# Fitting a minibinder to a GFA family protein

The surface this binder covers has two main parts: a patch of β-sheet rich in aromatic and aliphatic side chains, and a helix near the end of the target chain, with several loops alongside. The target is a GFA family protein from Gammaproteobacteria, and the binder is a helical minibinder of 88 residues.

Target sequence: MAKESKGSCLCGKVAITVTLNNTGLHACHCNTCRKWGGGPLFGYFHEGLIALKGKEYVSTYNSSDWAERSFCKHCGSHLLYKIKGQDIYSISAWILDDVENIHFDSQVFIDKKPAYYSLADKTEEYTEEQVLAMYASESQK

Starting binder: GGGSPVAKLLLIAGASQYPPSMRKLVRLIEKLVKQGLSEKEIEKRVKKFIKEEAKNYKSEKKKKRFIKMAYRHLKKLIKYYKKKFKNQ

Computed backbone of the complex, before any changes:
């Protein structure tokens, strides 16, 4: 049975409710994620609807032609990484308070991770070339 | 939808990092490696593609970034696909 998970930004002005079908935690070590958030992006992959309260405090940055990043404009908390035009997200892990059975399962852009830190858990790891290959395969015509 | 959560995560990560020209480049390299061309022959054809694709850029800054990115990944992608097809 999937349970609703709830959370908020640091100041509480933005609240989120979501039913995760997958509680696998992922980390992205790419330069963009670390520059934007001050560290690797930890998130939950989600495809589907999310419920937000306090949308007037949500600001959106267009990080590429296909993706946007949202944050609370009052406190700066990062909320969502989203594919434009689709309900496909990486939900910032730190805003959800009650995710059950969390499993740290993957690290992407592992070859872009600075040498001065490592995460202790053993996970699936994906290099930049593996990401590029997946990106290319989505429109093989 | 279809596809595993990891596959969709990798698509999200790629979409945030790479222009469509890089998709074309990767597909070309995959095709040429699958055809069994030598690394030297693949590099020659891919460098020609990079020059032609760069002509489609209106921004000189974006053009230079694409060229730099393409050359940074050229040999890595060849190695990746040669390993992938060796294990088939």
């Amino acid at each position: 049975m999937a349970k609703e998970s709830k959370g908020s930004c640091l100041c509480g002005k933005v609240a989120i409710t979501v039913t995760l079908n997958n509680t696998g935690l992922h980390a992205c070590h790419c330069n963009t994620c670390r520059k934007w958030g001050g560290g690797p992006l930890f998130g939950y992959f989600h495809e589907g609807l999310i419920a937000l309260k306090g949308k007037e405090y949500v600001s959106t940055y267009n990080s590429s032609d296909w993706a946007e990043r949202s944050f609370c404009k009052h406190c700066g908390s990062h909320l969502l990484y989203k594919i434009k035009g689709q309900d496909i997200y990486s939900i910032s892990a730190w805003i959800l308070d009650d995710v059950e059975n969390i499993h740290f399962d993957s690290q992407v852009f592992i070859d872009k991770k600075p040498a001065y830190y490592s995460l202790a858990d053993k996970t699936e790891e994906y290099t930049e070339e593996q990401v590029l290959a997946m990106y290319a395969s989505e429109s093989q015509k | 939808g279809g596809g595993s959560p990891v596959a969709k995560l990798l698509l999200i990560a790629g979409a945030s990092q790479y222009p469509p020209s890089m998709r074309k480049l990767v597909r070309l390299i995959e095709k040429l490696v699958k055809q069994g061309l030598s690394e030297k022959e693949i590099e020659k054809r891919v460098k020609k593609f990079i020059k032609e694709e760069a002509k489609n850029y209106k921004s000189e800054k974006k053009k230079k970034r694409f060229i730099k990115m393409a050359y940074r990944h050229l040999k890595k992608l060849i190695k990746y696909y040669k390993k992938k097809f060796k294990n088939q």

At the start, binder helix 1 lies against target Phe45, Tyr81, Ile83 and Ile88 on the sheet. The loop that follows it meets the target helix running from Glu128 to Ala136, as do binder helices 2 and 4.

All structures and outcomes here are computed predictions, and none has been tested by experiment. Each round applies one or more mutations to the template, meaning the best design so far, and compares the variant with it.

## Around the target's helix

Problem 1. V26E changes a valine in binder helix 2 that rests on target Leu132 and Ala136. Is the variant predicted to bind less well than the template?

Solution. Yes, far less well. No reliable bound arrangement emerges, so there are no new contacts to inspect. A likely reason is the cost of stripping water from a carboxylate to place it against nonpolar side chains.

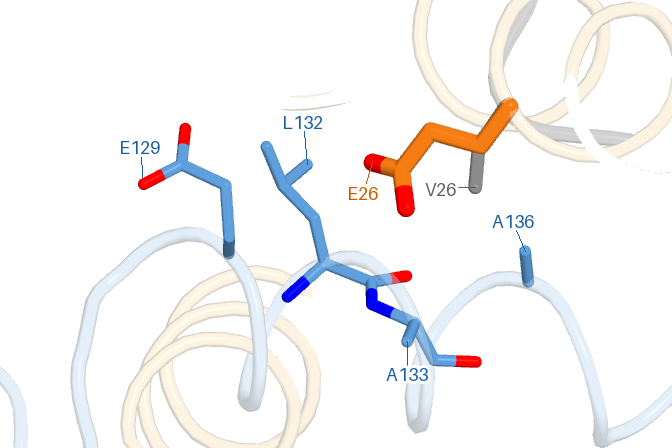
V26E laid onto the earlier design's pose, with the old side chain gray, the new one orange, and target Glu129, Leu132, Ala133 and Ala136 blue. Throughout, dashed lines are the polar contacts of just the one model drawn; the discussion ignores those that don't recur across predictions.

Problem 2. Binder Arg23 lies against target Tyr135 and Ala136 and hydrogen-bonds to the Tyr135 backbone. True or false: R23I changes predicted binding very little.

Solution. True, and the template stays. Isoleucine gives up the hydrogen bond but touches the same residues, which suggests that nonpolar contact supplies much of what this position contributes.

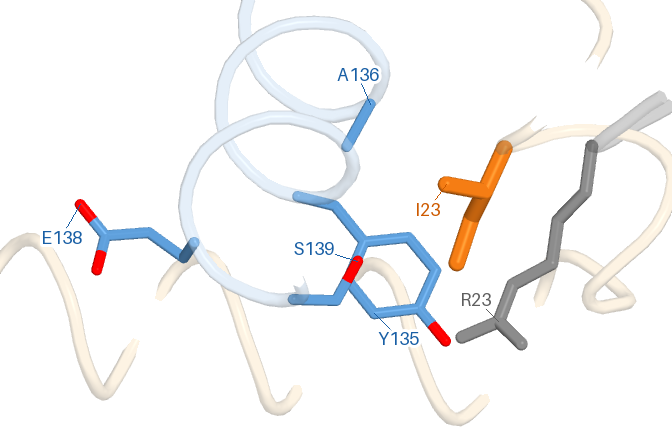
R23I beside target Tyr135, Ala136 and Glu138.

Problem 3. This round pairs L9I with V26A. Binder Leu9 touches target His26 and Val108, while binder Val26 touches target Leu132 and Ala136. Should the variant be considered a predicted downgrade?

Solution. No, an upgrade, and both mutations enter the template. Ile9 keeps target His26 and trades Val108 for Phe45, while Ala26 only grazes the valine's partners. Elsewhere, the backbone of binder Ala15 gains a hydrogen bond to target Trp66. The helices may settle more comfortably, but neither mutation can be credited alone.

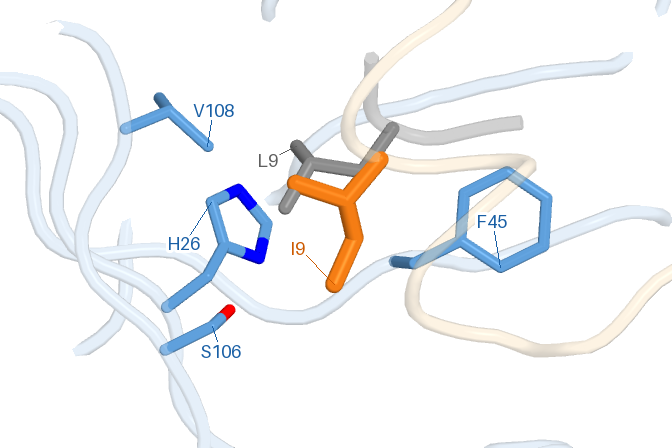
L9I among target His26, Phe45, Ser106 and Val108.

Problem 4. R23F replaces the arginine on target Tyr135 and Ala136, and L77Y replaces a helix 4 leucine on target Leu132. Label the variant a gain, a loss or neutral for predicted binding.

Solution. A large loss. The binder can no longer be placed with confidence. The added aromatic rings may crowd the target helix, although either mutation could be responsible.

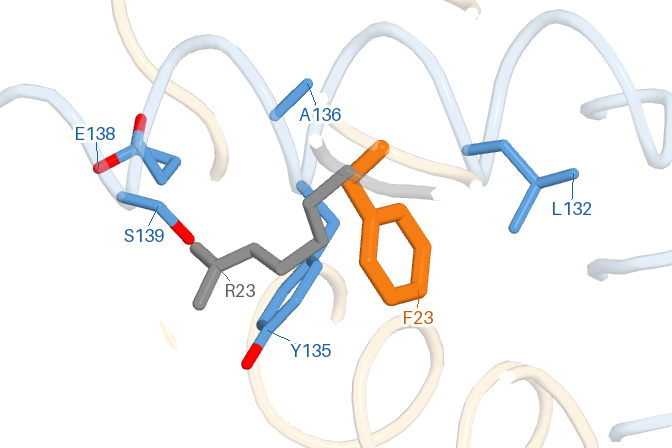
R23F near target Leu132, Tyr135, Ala136 and Glu138.

Problem 5. Y80S shortens a helix 4 tyrosine that covers target Gln130 and Ala133. Tag its predicted binding as better, worse or a tie.

Solution. Worse. Ser80 makes no lasting contact with the target, probably because it is too short to reach the surface that the ring covers.

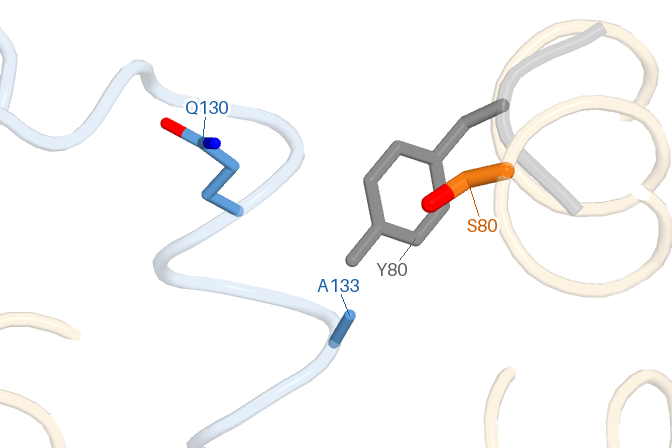
Y80S opposite target Gln130 and Ala133.

## The target's sheet and the helix 4 flank

Problem 6. A13G and A15V both alter helix 1. Binder Ala13 touches target Val108 and Phe109, and binder Ala15 rests on target Trp66, bonding to it through the backbone. Is this variant expected to bind less well than the template?

Solution. Yes, less well. Gly13 has no steady partner, and Val15 moves to target Tyr135. A new hydrogen bond from binder Ser16 to target Tyr81 does not compensate. Glycine and valine both favor helices less than alanine does, so either may add a structural cost to the lost contacts.

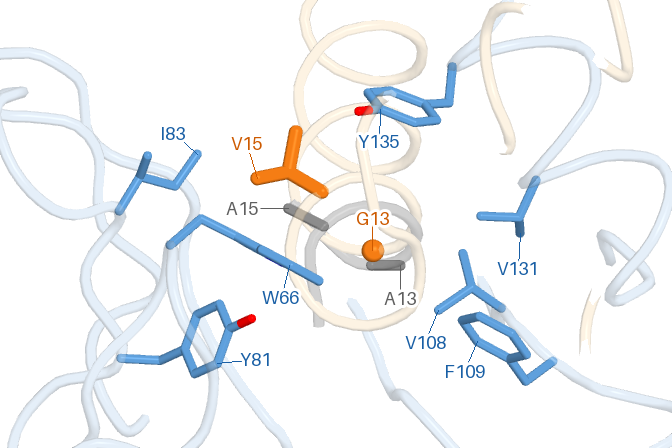
A13G and A15V with target Trp66, Val108, Phe109 and Tyr135.

Problem 7. Binder Ile12 sits in a pocket on the sheet formed by target Phe45, Tyr81, Ile83 and Ile88. True or false: I12F makes little difference to predicted binding.

Solution. False; predicted binding improves, and I12F joins L9I and V26A in the template. Phe12 keeps the isoleucine's partners and also reaches target Tyr89 and Ser90. The larger, flat ring appears to fill this hydrophobic pocket more completely.

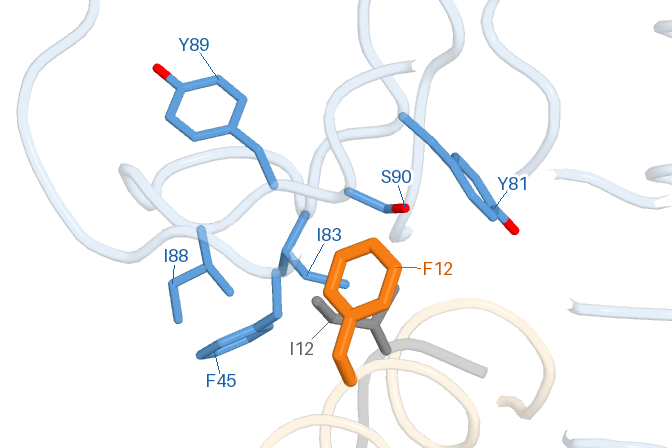
I12F among target Phe45, Tyr81, Ile83, Ile88, Tyr89 and Ser90.

Problem 8. L77I swaps the leucine now lying on target Glu129 and Leu132 for its isomer. Does the prediction make this a downgrade from the template?

Solution. Yes, a downgrade. Ile77 keeps only target Leu132. Nearby, binder Arg72 loses its salt bridge to target Glu128, and binder His73 its hydrogen bond to target Glu129. Branching closer to the backbone may disturb how helix 4 sits.

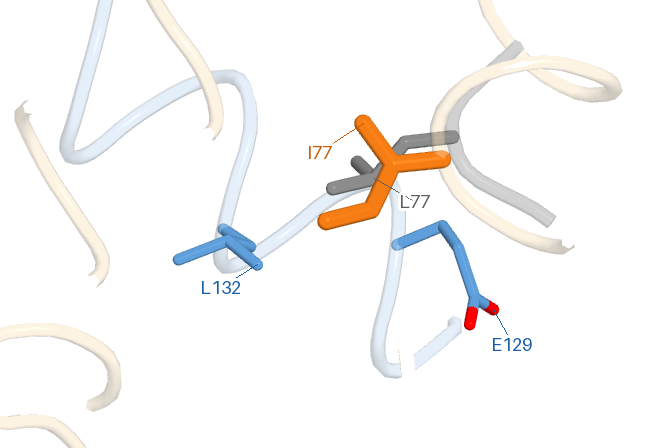
L77I next to target Glu129 and Leu132.

Problem 9. S16Y enlarges a helix 1 serine that touches target Tyr81 and bonds through its backbone to target Trp66 and Tyr81. Is the predicted effect a gain, a loss or neutral?

Solution. Neutral, so the template keeps serine. Tyr16 hydrogen-bonds to target Ser63, Arg69 and the Glu68 backbone, and spreads across the neighbouring sheet. These contacts do not explain the tie, though the cost of burying polar groups may offset them.

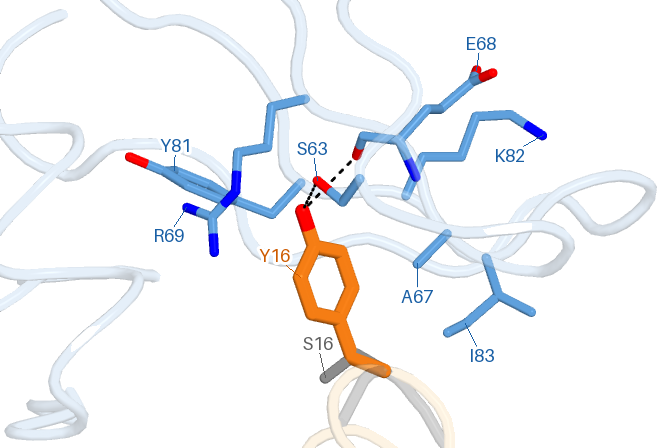
S16Y with target Ser63, Glu68, Arg69 and Tyr81.

## The binder's loop, with helices 1 and 4

Problem 10. P19E changes the proline in the loop after helix 1, which leans on target Trp66. Which tag fits its predicted binding: better, worse or tie?

Solution. Worse, by a wide margin, with no trustworthy bound structure. Proline restrains the backbone and stacks well on tryptophan. A flexible, charged glutamate probably does neither job.

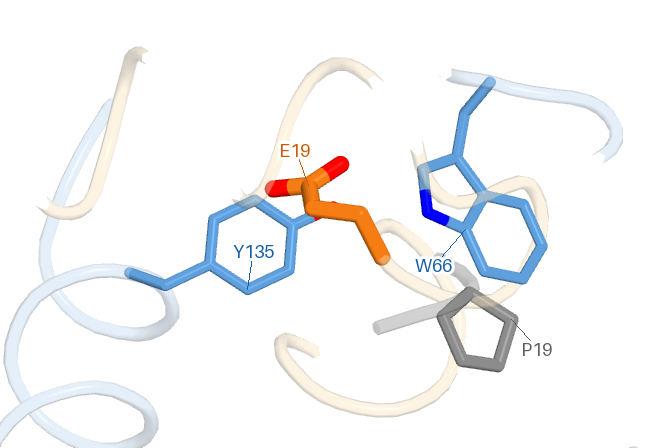
P19E laid onto the earlier design's pose, near target Trp66 and Tyr135.

Problem 11. G14P alters a helix 1 glycine that skims target Val131 and Tyr135. Y18F accompanies it, altering the loop tyrosine on target Phe109, Leu132 and Tyr135. Is modelled binding weaker than the template's?

Solution. Yes, far weaker. Pro14 meets target Trp66 and Tyr135, while Phe18 trades target Tyr135 for Glu128. Helix 1 loses contacts, including the salt bridge from binder Lys8 to target Glu47. Proline plausibly distorts that helix, but the missing tyrosine hydroxyl could also matter.

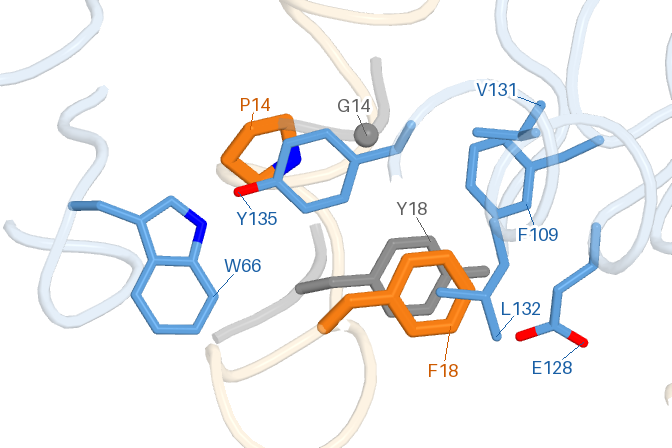
G14P and Y18F with target Trp66, Phe109, Leu132 and Tyr135.

Problem 12. Binder Lys62, in helix 4, forms a salt bridge with target Asp65. True or false: K62N leaves predicted binding nearly unchanged.

Solution. True, and the mutation is not kept. Asn62 hydrogen-bonds to the same aspartate, so the charge pairing seems to offer little over a neutral polar contact.

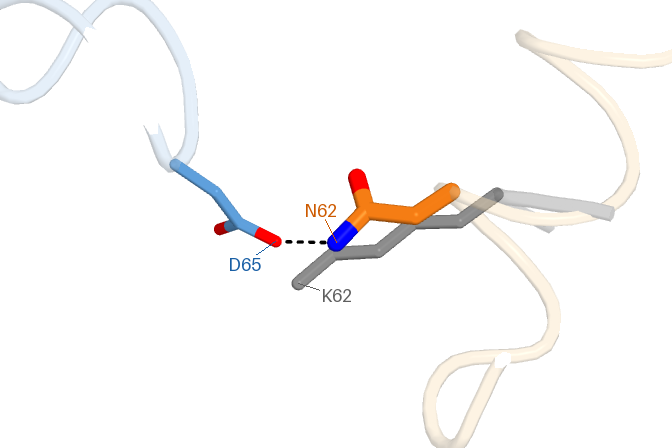
K62N facing target Asp65.

Problem 13. This round combines G14D, at the glycine near target Val131 and Tyr135, with H73F. Binder His73 touches target Glu128 and Leu132 and hydrogen-bonds to target Glu129. Should we count the variant as a predicted downgrade?

Solution. Yes, a downgrade. The binder shifts, Asp14 meets target Cys30 and Phe109, and the start of helix 1 loses contacts. Phe73 keeps the histidine's neighbours without the hydrogen bond. Either a charge in nonpolar surroundings or that missing bond could account for the result.

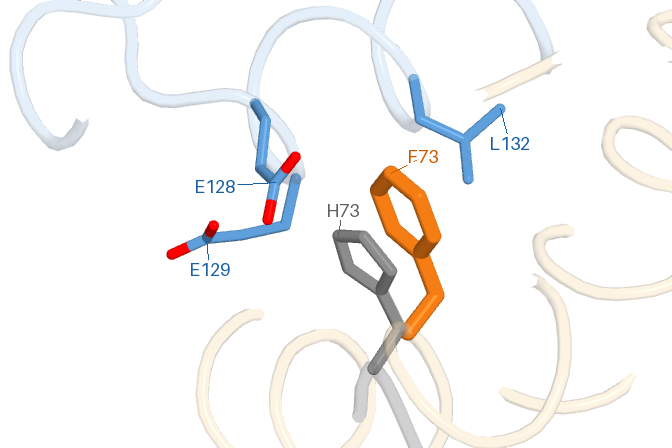
H73F against target Glu128, Glu129 and Leu132.

## The sheet pocket and the surface around target Tyr135

Problem 14. F12H changes the ring that contacts target Phe45, Tyr81, Ile83 and the stretch from Ile88 to Ser90. Label the predicted change in binding as gain, loss or neutral.

Solution. A large loss. His12 retains target Phe45, Tyr81 and Ile83 but no longer reaches the rest. Histidine is smaller and more polar, so aromatic character alone appears insufficient for this pocket.

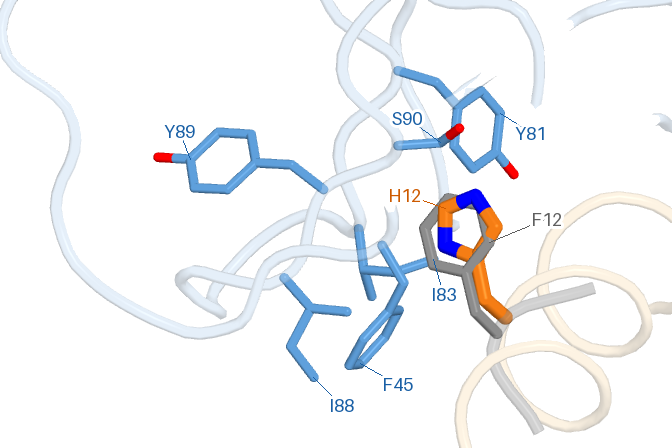
F12H among target Phe45, Tyr81, Ile83 and Ile88.

Problem 15. F12R replaces the same pocket phenylalanine, while L77A trims the leucine on target Glu129 and Leu132. Tag the expected binding: better, worse or tie.

Solution. Far worse. Arg12 touches only target Ile83 and Ile88, and Ala77 scarcely reaches target Glu129. A charge in the hydrophobic pocket and a gap beside the target helix are both plausible costs, and this round cannot separate them.

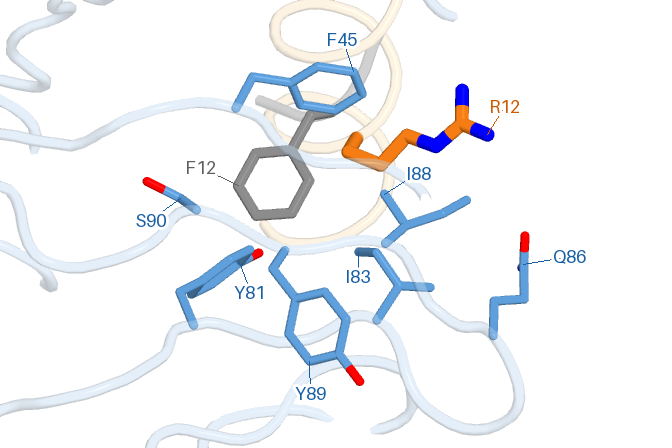
F12R with target Phe45, Tyr81, Ile83 and Ile88.

Problem 16. P20R and R23K both fall in helix 2. Binder Pro20 brushes target Tyr135. Binder Arg23 lies on target Tyr135, Ala136 and Glu138, bonding to the Tyr135 and Glu138 backbones and pairing with the glutamate's charge. Is the variant predicted to bind less well?

Solution. Yes, less well. Arg20 still only brushes target Tyr135, and Lys23 keeps the salt bridge but loses the bond to that tyrosine's backbone. The binder shifts, rearranging helix 1 contacts. Since R23I loses the same bond harmlessly on an earlier template, removal of the rigid proline may matter more, though it is not tested alone.

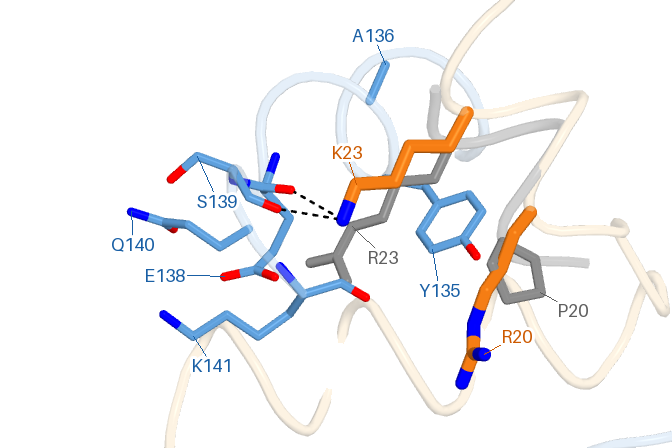
P20R and R23K beside target Tyr135, Ala136 and Glu138.

Problem 17. F12W enlarges the ring in the sheet pocket. Y81I replaces the binder's own Tyr81, which rests on target Ala133 from helix 4. True or false: together they change predicted binding very little.

Solution. False; predicted binding deteriorates. Trp12 keeps all the phenylalanine's partners, whereas Ile81 hardly reaches target Ala133, and binder Ala15 loses a backbone bond to target Trp66. The cause could be an overfilled pocket, looser helix 4 packing, or both.

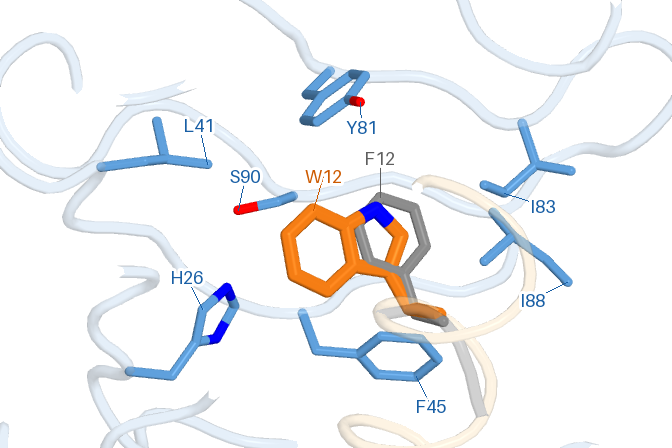
F12W among target Phe45, Tyr81, Ile83, Ile88 and Ser90.

Problem 18. Y18K replaces the loop tyrosine lying against target Phe109, Leu132 and Tyr135. Should this be considered a downgrade in predicted binding?

Solution. Yes, a severe one. The prediction settles on no dependable placement of the binder. The ring probably ties these hydrophobic target side chains together in a way that a slender, charged lysine cannot.

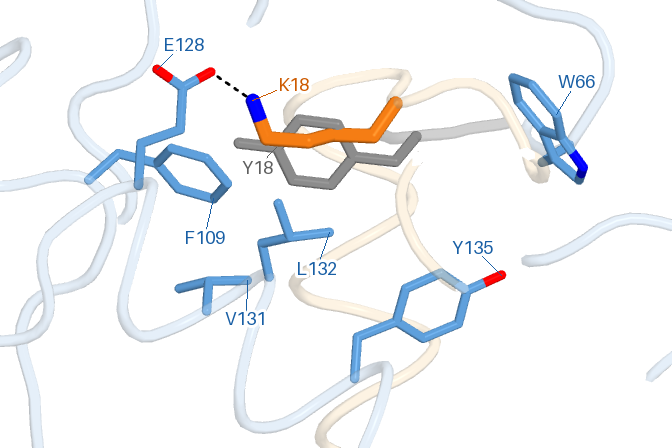
Y18K near target Phe109, Leu132 and Tyr135.

## The whole interface

The best design is the template from round 7, carrying L9I, I12F and V26A. It is predicted to bind far better than the starting binder, and its interface is modelled with confidence.

Final binder: GGGSPVAKILLFAGASQYPPSMRKLARLIEKLVKQGLSEKEIEKRVKKFIKEEAKNYKSEKKKKRFIKMAYRHLKKLIKYYKKKFKNQ

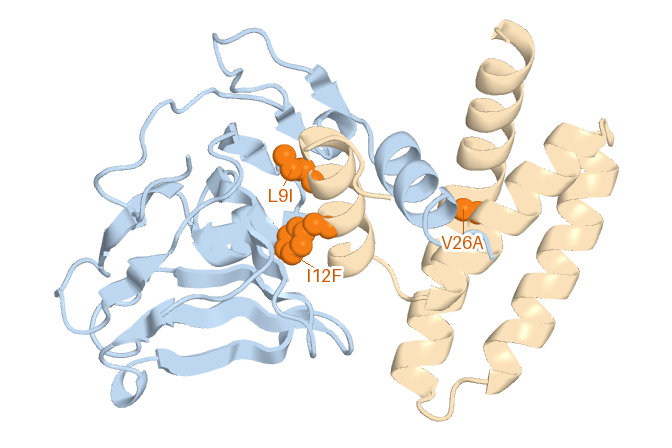
The final complex, with the target pale blue, the binder pale orange, and the side chains changed by L9I, I12F and V26A as orange spheres.

On the target's sheet, the predictions favor a nonpolar ring at binder position 12. Phenylalanine does better than isoleucine and far better than histidine, while tryptophan and arginine appear only in losing pairs. Isoleucine at position 9 and alanine at 26 are favored together.

In the binder's loop, the predictions favor keeping aromatic Tyr18 against target Phe109, Leu132 and Tyr135, and rigid Pro19 against target Trp66. Along the target helix, they favor the shape of binder Leu77 and the reach of binder Tyr80. Binder positions 16, 23 and 62 allow more freedom, accepting tyrosine, isoleucine and asparagine respectively, although extra hydrogen bonds at position 16 bring no predicted gain.

The main thing to avoid is charge against the target's nonpolar patches, as at binder positions 18, 19 and 26. Paired mutations also suggest, less firmly, caution with new glycines or prolines in helix 1 and with removing the binder's Pro20.